# Nanobody substitutions against a ChsH2 OB-fold protein

Target, a ChsH2 C-terminal OB-fold domain-containing protein from Chloroflexota: MTDKTTSGKVSVSPERMRLSEDGSDGVLLGTKCNGCGLCVFGDSVFCVRCTSGDLKAVDLSPDGTLYSYTIIHAPPARWKGPVPYILGSVKLPEGPQVLSEVIDIDPNAVEIDMPMKLVLRAGEADDEGREIMVYKWQAATAG

Starting nanobody, numbered sequentially rather than by an antibody scheme: DVQLQASGGGSVQAGGSLRLSCVASQNLSDLIGMGWYRQVPGSQRERVALIMGSKITYAGSVEGRFTISRDNAKNSIYLQMNNLKPEDSAVYYCRAIHKSIYWGQGTQVTVSS

Computed backbone of the complex, before any changes:
């Protein structure tokens, strides 16, 4: 049974992003409190607002708006991407903000409240040679 | 690289109307945003109207009088300017965001009292 396709791809954080079967798309994951309605990015064992243990996993929207950003001119020593690069906090309709790189736009063109869409990019391979897929933000076009 | 050509400026009496047009060199659907700015000599360009994704915003001084619109089939955006006032006199520029910021050449609007 060797003809089944193995993607060779893994999520940078399986608790925060589920990959599609072929690893080309991803869904951000959150936790919603059934007690108070707070939604957070990633997993949780109790609600940080009301302390309820009555939580459910939810899939988060692939679209949001740029809430804040910063432009990094002095990257960490192992940074392989462009310099400068943009880190953006994107607010999702469910409430959470998700921090990641904003790509494919010049830093001088980035504006607060820009519509953002989730995109995946391949990062470094893991110890087993699998591509680590990373979520990033790209400004949405008018469509 | 996006090229923008603005037109439709001119002279009009206060209370009059003008319609500005801006033609883009590529499909509007591929742009992140587009809009109109204006500049009076000695001042910085100020935002007049902006389409960003599905959102439209206006400067407070023009809201209710100006309407931005787009026609994807003609690769064009428009600024309908009604009830014009002398303080609306300026050079008007269209702007697009693709990967970078791109500007059209200005078109002069002159409103006389």
């Amino acid at each position: 049974m060797t003809d089944k396709t193995t993607s060779g791809k893994v999520s940078v954080s399986p608790e925060r992003m589920r990959l599609s079967e072929d690893g080309s798309d991803g869904v951000l994951l959150g936790t919603k409190c059934n007690g108070c309605g707070l939604c957070v990015f990633g997993d949780s064992v109790f609600c940080v607002r009301c302390t309820s243990g009555d939580l459910k996993a939810v899939d988060l929207s692939p679209d949001g708006t740029l809430y804040s950003y910063t432009i990094i001119h002095a990257p960490p020593a192992r940074w392989k991407g462009p310099v400068p690069y943009i880190l953006g906090s994107v607010k999702l309709p469910e409430g959470p903000q998700v921090l990641s790189e904003v790509i494919d736009i010049d830093p001088n063109a980035v504006e607060i409240d820009m519509p953002m869409k989730l995109v995946l990019r391949a990062g470094e391979a893991d110890d087993e040679g699998r591509e680590i897929m990373v979520y990033k933000w790209q400004a949405a076009t008018a469509g | 690289d996006v090229q923008l050509q603005a037109s439709g400026g001119g002279s009009v009496q206060a209370g009059g109307s003008l319609r500005l047009s801006c033609v883009a060199s590529q499909n509007l659907s591929d742009l992140i945003g587009m809009g109109w700015y204006r500049q009076v000599p000695g001042s910085q360009r100020e935002r007049v109207a902006l389409i960003m994704g599905s959102k439209i915003t206006y400067a407070g001084s023009v809201e209710g009088r100006f309407t931005i619109s787009r026609d994807n089939a003609k690769n064009s955006i428009y600024l309908q300017m009604n009830n014009l006032k002398p303080e609306d006199s300026a050079v008007y520029y269209c702007r697009a965001i693709h990967k970078s910021i791109y500007w059209g050449q200005g078109t002069q609007v002159t409103v006389s009292s």

The site spanned target residues D104 to P115 and the chain's tail, A139 to G143. The nanobody's CDR1 lay along that tail, and CDR3 reached D104, I105, D106 and A109. Between them, binder M52 and I97 touched target M114, while binder R47 and R95 formed salt bridges with target E111. All structures and binding effects here were computed, not measured.

## Around target M114 and P115

Trial 1 combined L31T in CDR1 with I97H in CDR3 and ranked far lower than the start. L31 had made a backbone hydrogen bond with target A142, and I97 had rested against M114. The variant could not be placed reliably. A polar ring may suit the methionine surface poorly, but the two substitutions were not separated.

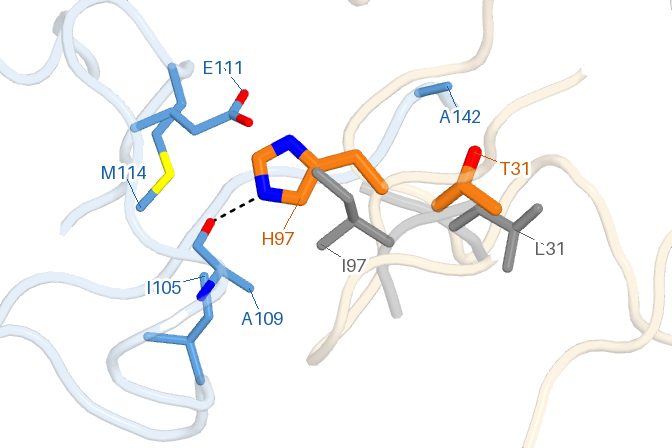
I97H and L31T near target M114 and A142, with old side chains in gray, new ones in orange and target residues in blue. Dashes in these pictures mark polar contacts in a single prediction; the discussion ignores those that don't recur across predictions.

In trial 2, M52L in CDR2 was predicted to be beneficial and became the running best. The methionine had touched target M114 and P115, whereas leucine touched only M114, so the contacts alone did not explain the gain. Possibly the less flexible leucine paid a smaller price for settling onto that hydrophobic surface.

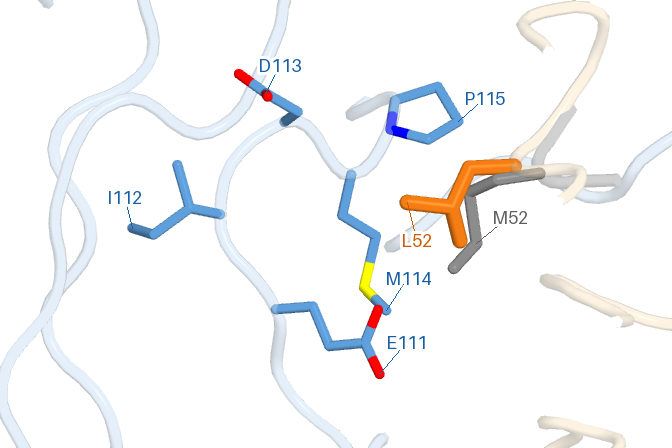
M52L beside target D113, M114 and P115.

Trial 3, L52G with K99F, was strongly disfavored by the calculation. Glycine removed the side chain that had covered target M114. Phenylalanine replaced a CDR3 lysine that had lain along target I105 and D106, with a backbone hydrogen bond to D106. No dependable complex emerged, and either substitution could have been responsible.

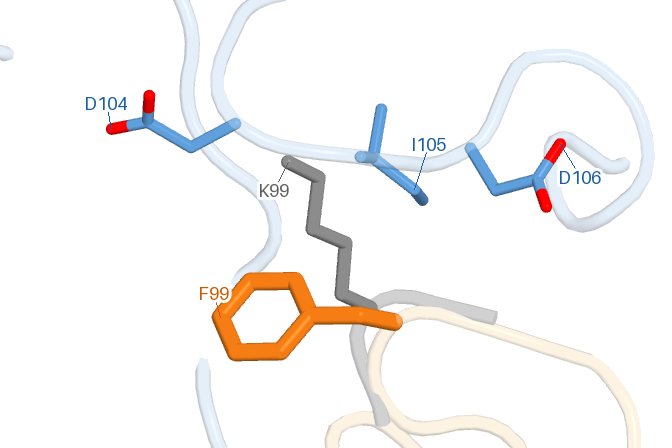
K99F with target D104, I105 and D106.

G53D, trial 4, was computed to be highly unfavorable. This CDR2 glycine had only grazed target P115, T141 and A142. Aspartate pressed against P115, and new contacts appeared elsewhere, including a salt bridge from binder R47 to target D113. However, binder L52 left M114, and binder S29 and R70 lost hydrogen bonds to the tail. The added side chain may have wedged the surfaces out of alignment.

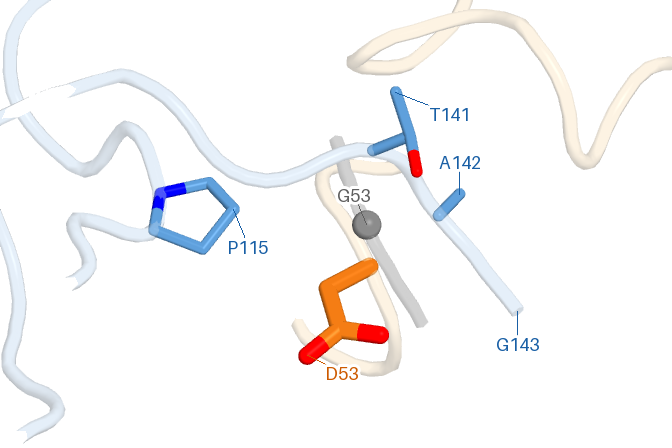
G53D near target P115, T141 and A142.

## CDR3, from target E111 to D106

Trial 5 tested R95D, which ranked far below the running best. R95 had formed a salt bridge with target E111, and without it the modelled binding mode was uncertain. Aspartate is both shorter and oppositely charged, so it probably traded attraction for repulsion.

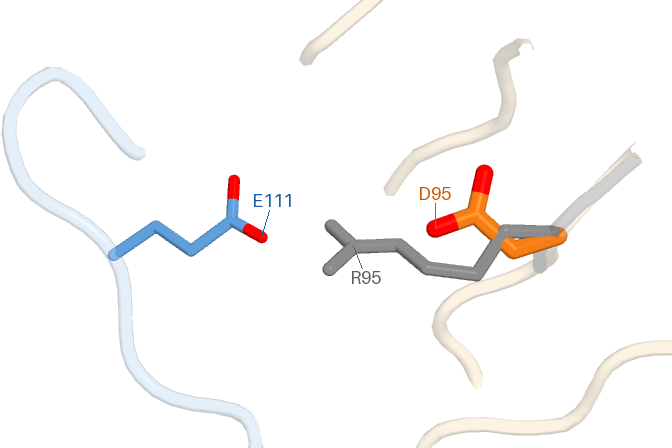
R95D and target E111, with the variant overlaid on the earlier design's pose.

The calculation strongly disfavored I97R in trial 6. Isoleucine had given target M114 a compact hydrophobic partner, and the arginine variant yielded no trustworthy complex. Although the site is acidic overall, this spot likely could not accommodate a long, charged side chain.

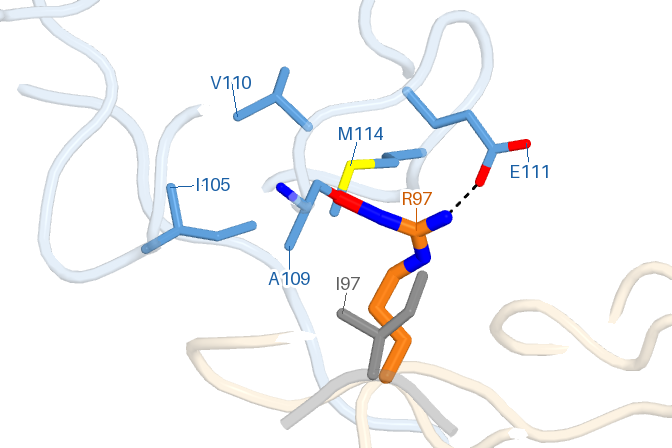
I97R among target I105, A109, E111 and M114.

K99I, in trial 7, was predicted to be severely deleterious. The backbone hydrogen bond to target D106 survived, but the close packing against I105 and D106 disappeared. Lysine's reach probably mattered, and its positive charge may also have complemented target D104 and D106.

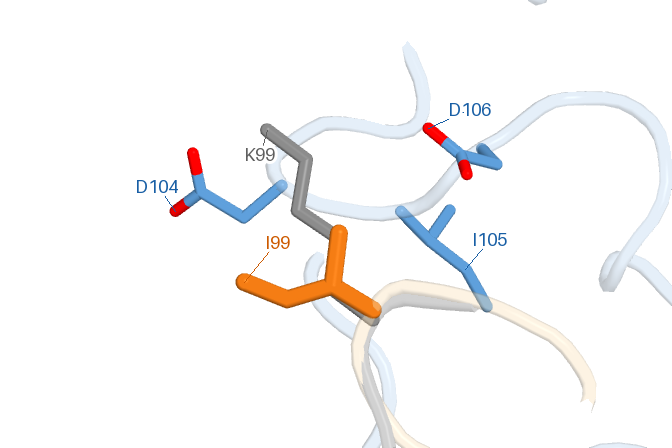
K99I beside target D104, I105 and D106.

## CDR2 and its neighboring loops

Trial 8 introduced G53L and ranked much lower than the running best. Unlike glycine, leucine made firm contact with target P115 and A142. Meanwhile, binder S29 lost its hold on T141 and G143, and binder L31 lost its backbone hydrogen bond with A142. The gains elsewhere matched those of G53D. Since acidic and hydrophobic residues both disturbed the tail contacts, bulk seemed a likelier problem than charge.

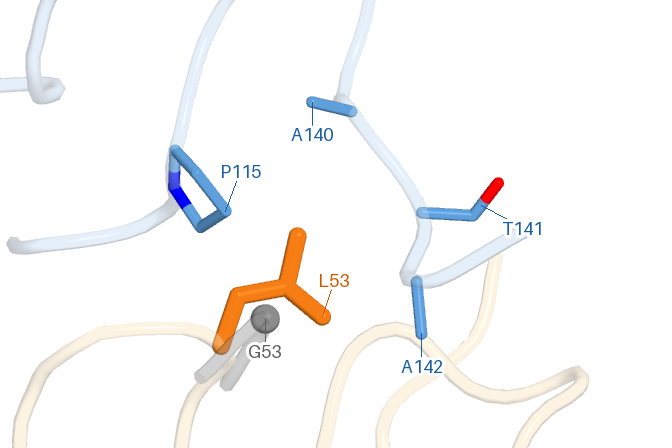
G53L near target P115, T141 and A142.

For G53Y in trial 9, the computed effect was highly unfavorable. With an aromatic ring where glycine had skimmed target P115 and the tail, no convincing arrangement was found. That also fitted a shortage of room.

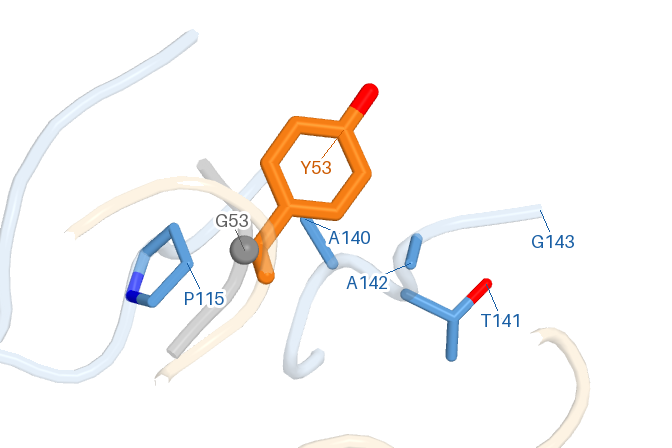
G53Y with target P115 and A140 through G143.

Trial 10 paired S100G with I101F in CDR3 and was disfavored by the calculation. Glycine gave up the serine's hydrogen bond to target D106. Phenylalanine kept the isoleucine's contact with A109 and added N108, while binder L50 and K55 gained contacts with E111 and D113. Binder R70 lost its bond to G143. The missing serine hydroxyl was a plausible cost, though its effect was not isolated.

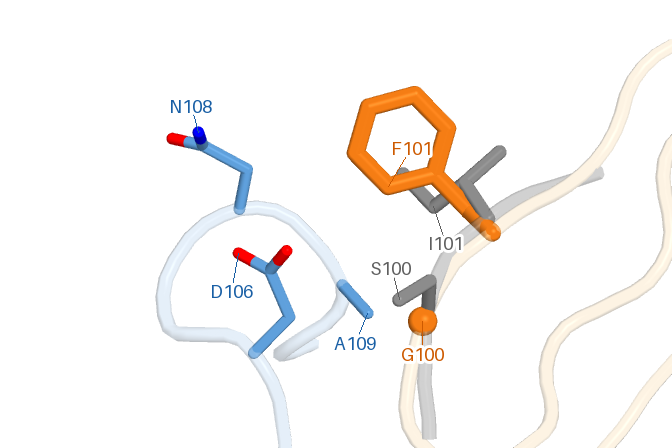
S100G and I101F beside target D106, N108 and A109.

S29G together with G53Y, trial 11, ranked far lower than the running best. The tyrosine touched target P115 and hydrogen-bonded to the backbone of A140, T141 and A142. But the nanobody had moved: G29 had no lasting contact where serine had held T141 and G143, and binder L31, I32 and L52 lost A142, A139 and M114, respectively. A well-connected new residue apparently could not make up for the interface it displaced.

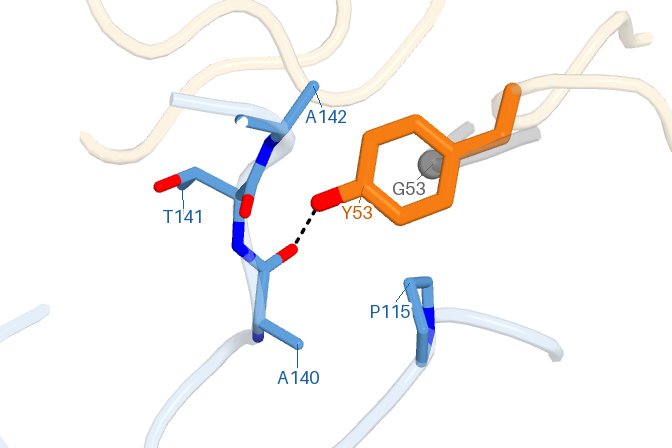
G53Y with target P115, A140, T141 and A142.

In trial 12, L52T plus I101M was predicted to be strongly deleterious. Threonine touched target P115 instead of M114, while methionine kept A109 and added N108. Binder Y37 gained a hydrogen bond to E111, but binder I97 also left M114, and S29 and R70 lost bonds to the tail. Uncovering M114 may have been costly, though neither substitution was tested alone.

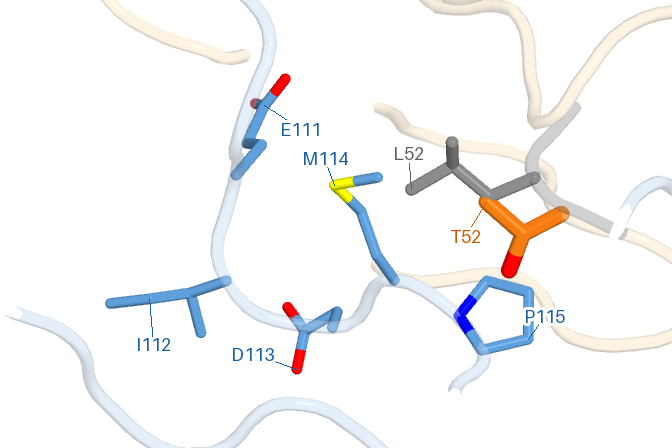
L52T beside target D113, M114 and P115.

## The target's tail and its N108–A109 edge

L31F, trial 13, was predicted to be neutral, leaving the running best unchanged. Phenylalanine kept the leucine's backbone hydrogen bond with target A142, and added contacts from binder I32 to I105 and L52 to P115 brought no clear benefit. Position 31 seemed to bind through its main chain, which would explain the tolerance.

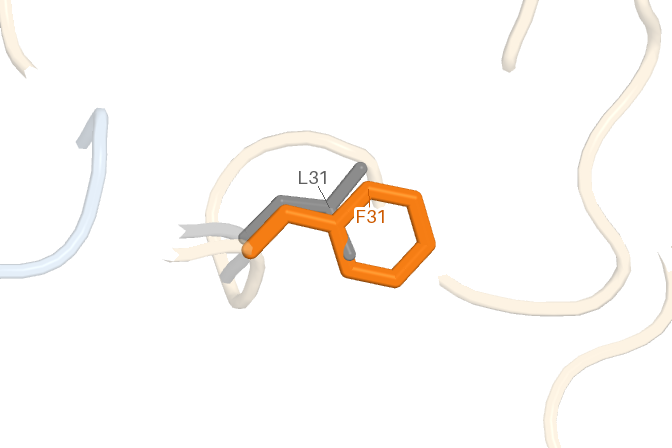
L31F, with no target residue near enough to be drawn.

Trial 14 combined S29L with I101N, was favored by the calculation, and became the running best. Leucine gave up the serine's bond to target T141 but lay against both A142 and G143, pairing with their backbones. Asparagine kept the isoleucine's contact with A109 and added a hydrogen bond to the backbone of N108. Either could have supplied the gain. Binder L50 and K55 also reached E111 and D113, and R70 released G143, but those shifts had accompanied a lower rank in trial 10.

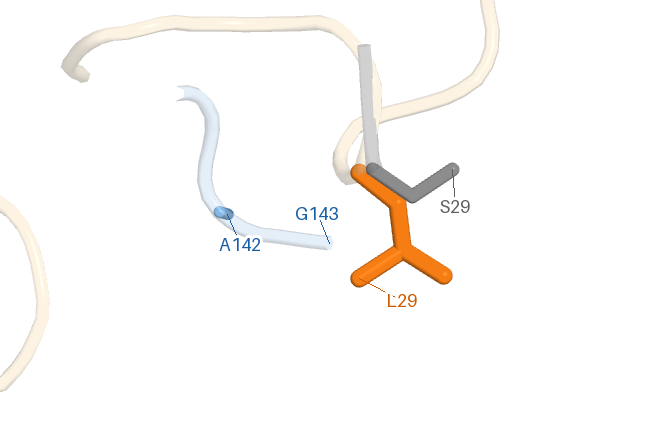
S29L alongside target A142 and G143.

With I97V, trial 15 ranked lower than the running best. Isoleucine had sat against target M114, whereas valine, one carbon smaller, only brushed I105, A109 and M114. Hydrophobic character evidently needed enough length to reach the surface.

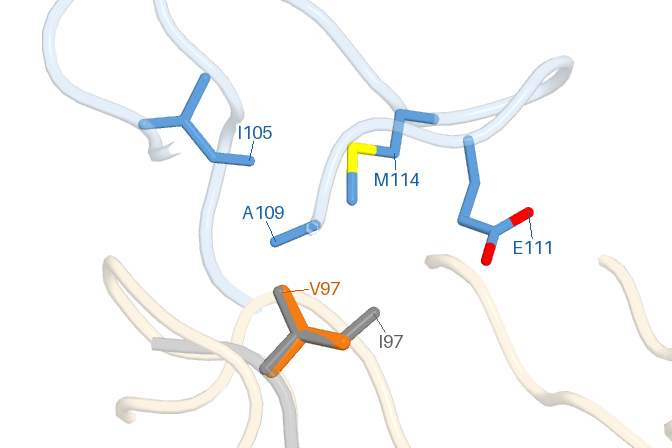
I97V near target I105, A109 and M114.

Trial 16, L28W with N101S, was computed to be unfavorable. Tryptophan, like the leucine before it, hardly met target A142. Serine lost the asparagine's hydrogen bond to N108 and its close contact with A109. This suggested that serine was too short, although a cost from the tryptophan could not be excluded.

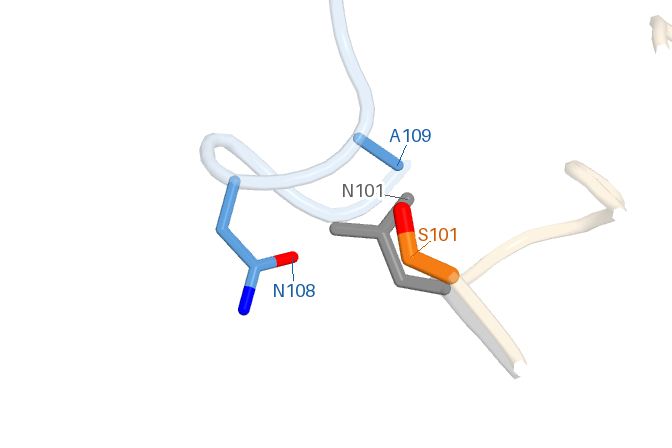
N101S beside target N108 and A109.

## The interface as a whole

The best design overall came from trial 14 and carried S29L, M52L and I101N. It ranked far higher than the start, with a confidently predicted interface.

Final sequence: DVQLQASGGGSVQAGGSLRLSCVASQNLLDLIGMGWYRQVPGSQRERVALILGSKITYAGSVEGRFTISRDNAKNSIYLQMNNLKPEDSAVYYCRAIHKSNYWGQGTQVTVSS

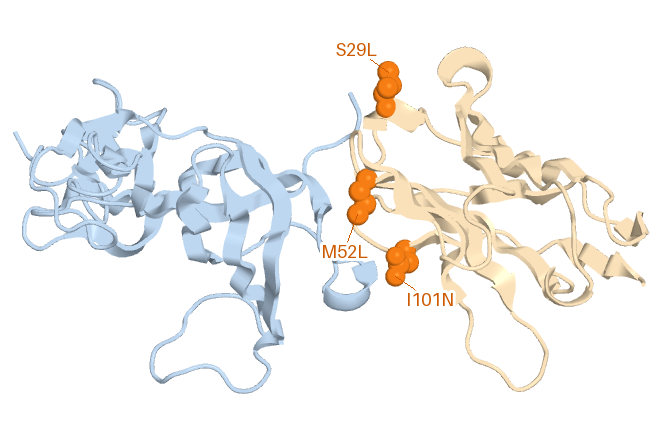
The final complex, with the target in pale blue, the binder in pale orange and side chains that differ from the start as orange spheres.

The predictions favored a hydrophobic center ringed by positive charges and backbone hydrogen bonds. Target M114 was best covered by binder L52 and I97, together with I32. The acidic residues were met by binder R47 and R95 at E111, K55 at D113, and K99 near D104 and D106. CDR1 held the tail through the main chain at positions 29 and 31, with leucine or phenylalanine accepted at 31. Leucine at 29 and asparagine at 101, facing target N108, were favored as a pair.

The calculations argued against every side chain tried in place of binder G53, an acid at 95, a shorter or charged residue at 97, and isoleucine at 99. They also cautioned, less conclusively, against shrinking positions 52, 100 or 101. Extra contacts were generally disfavored when they came at the expense of M114 coverage or CDR1's grip on the tail.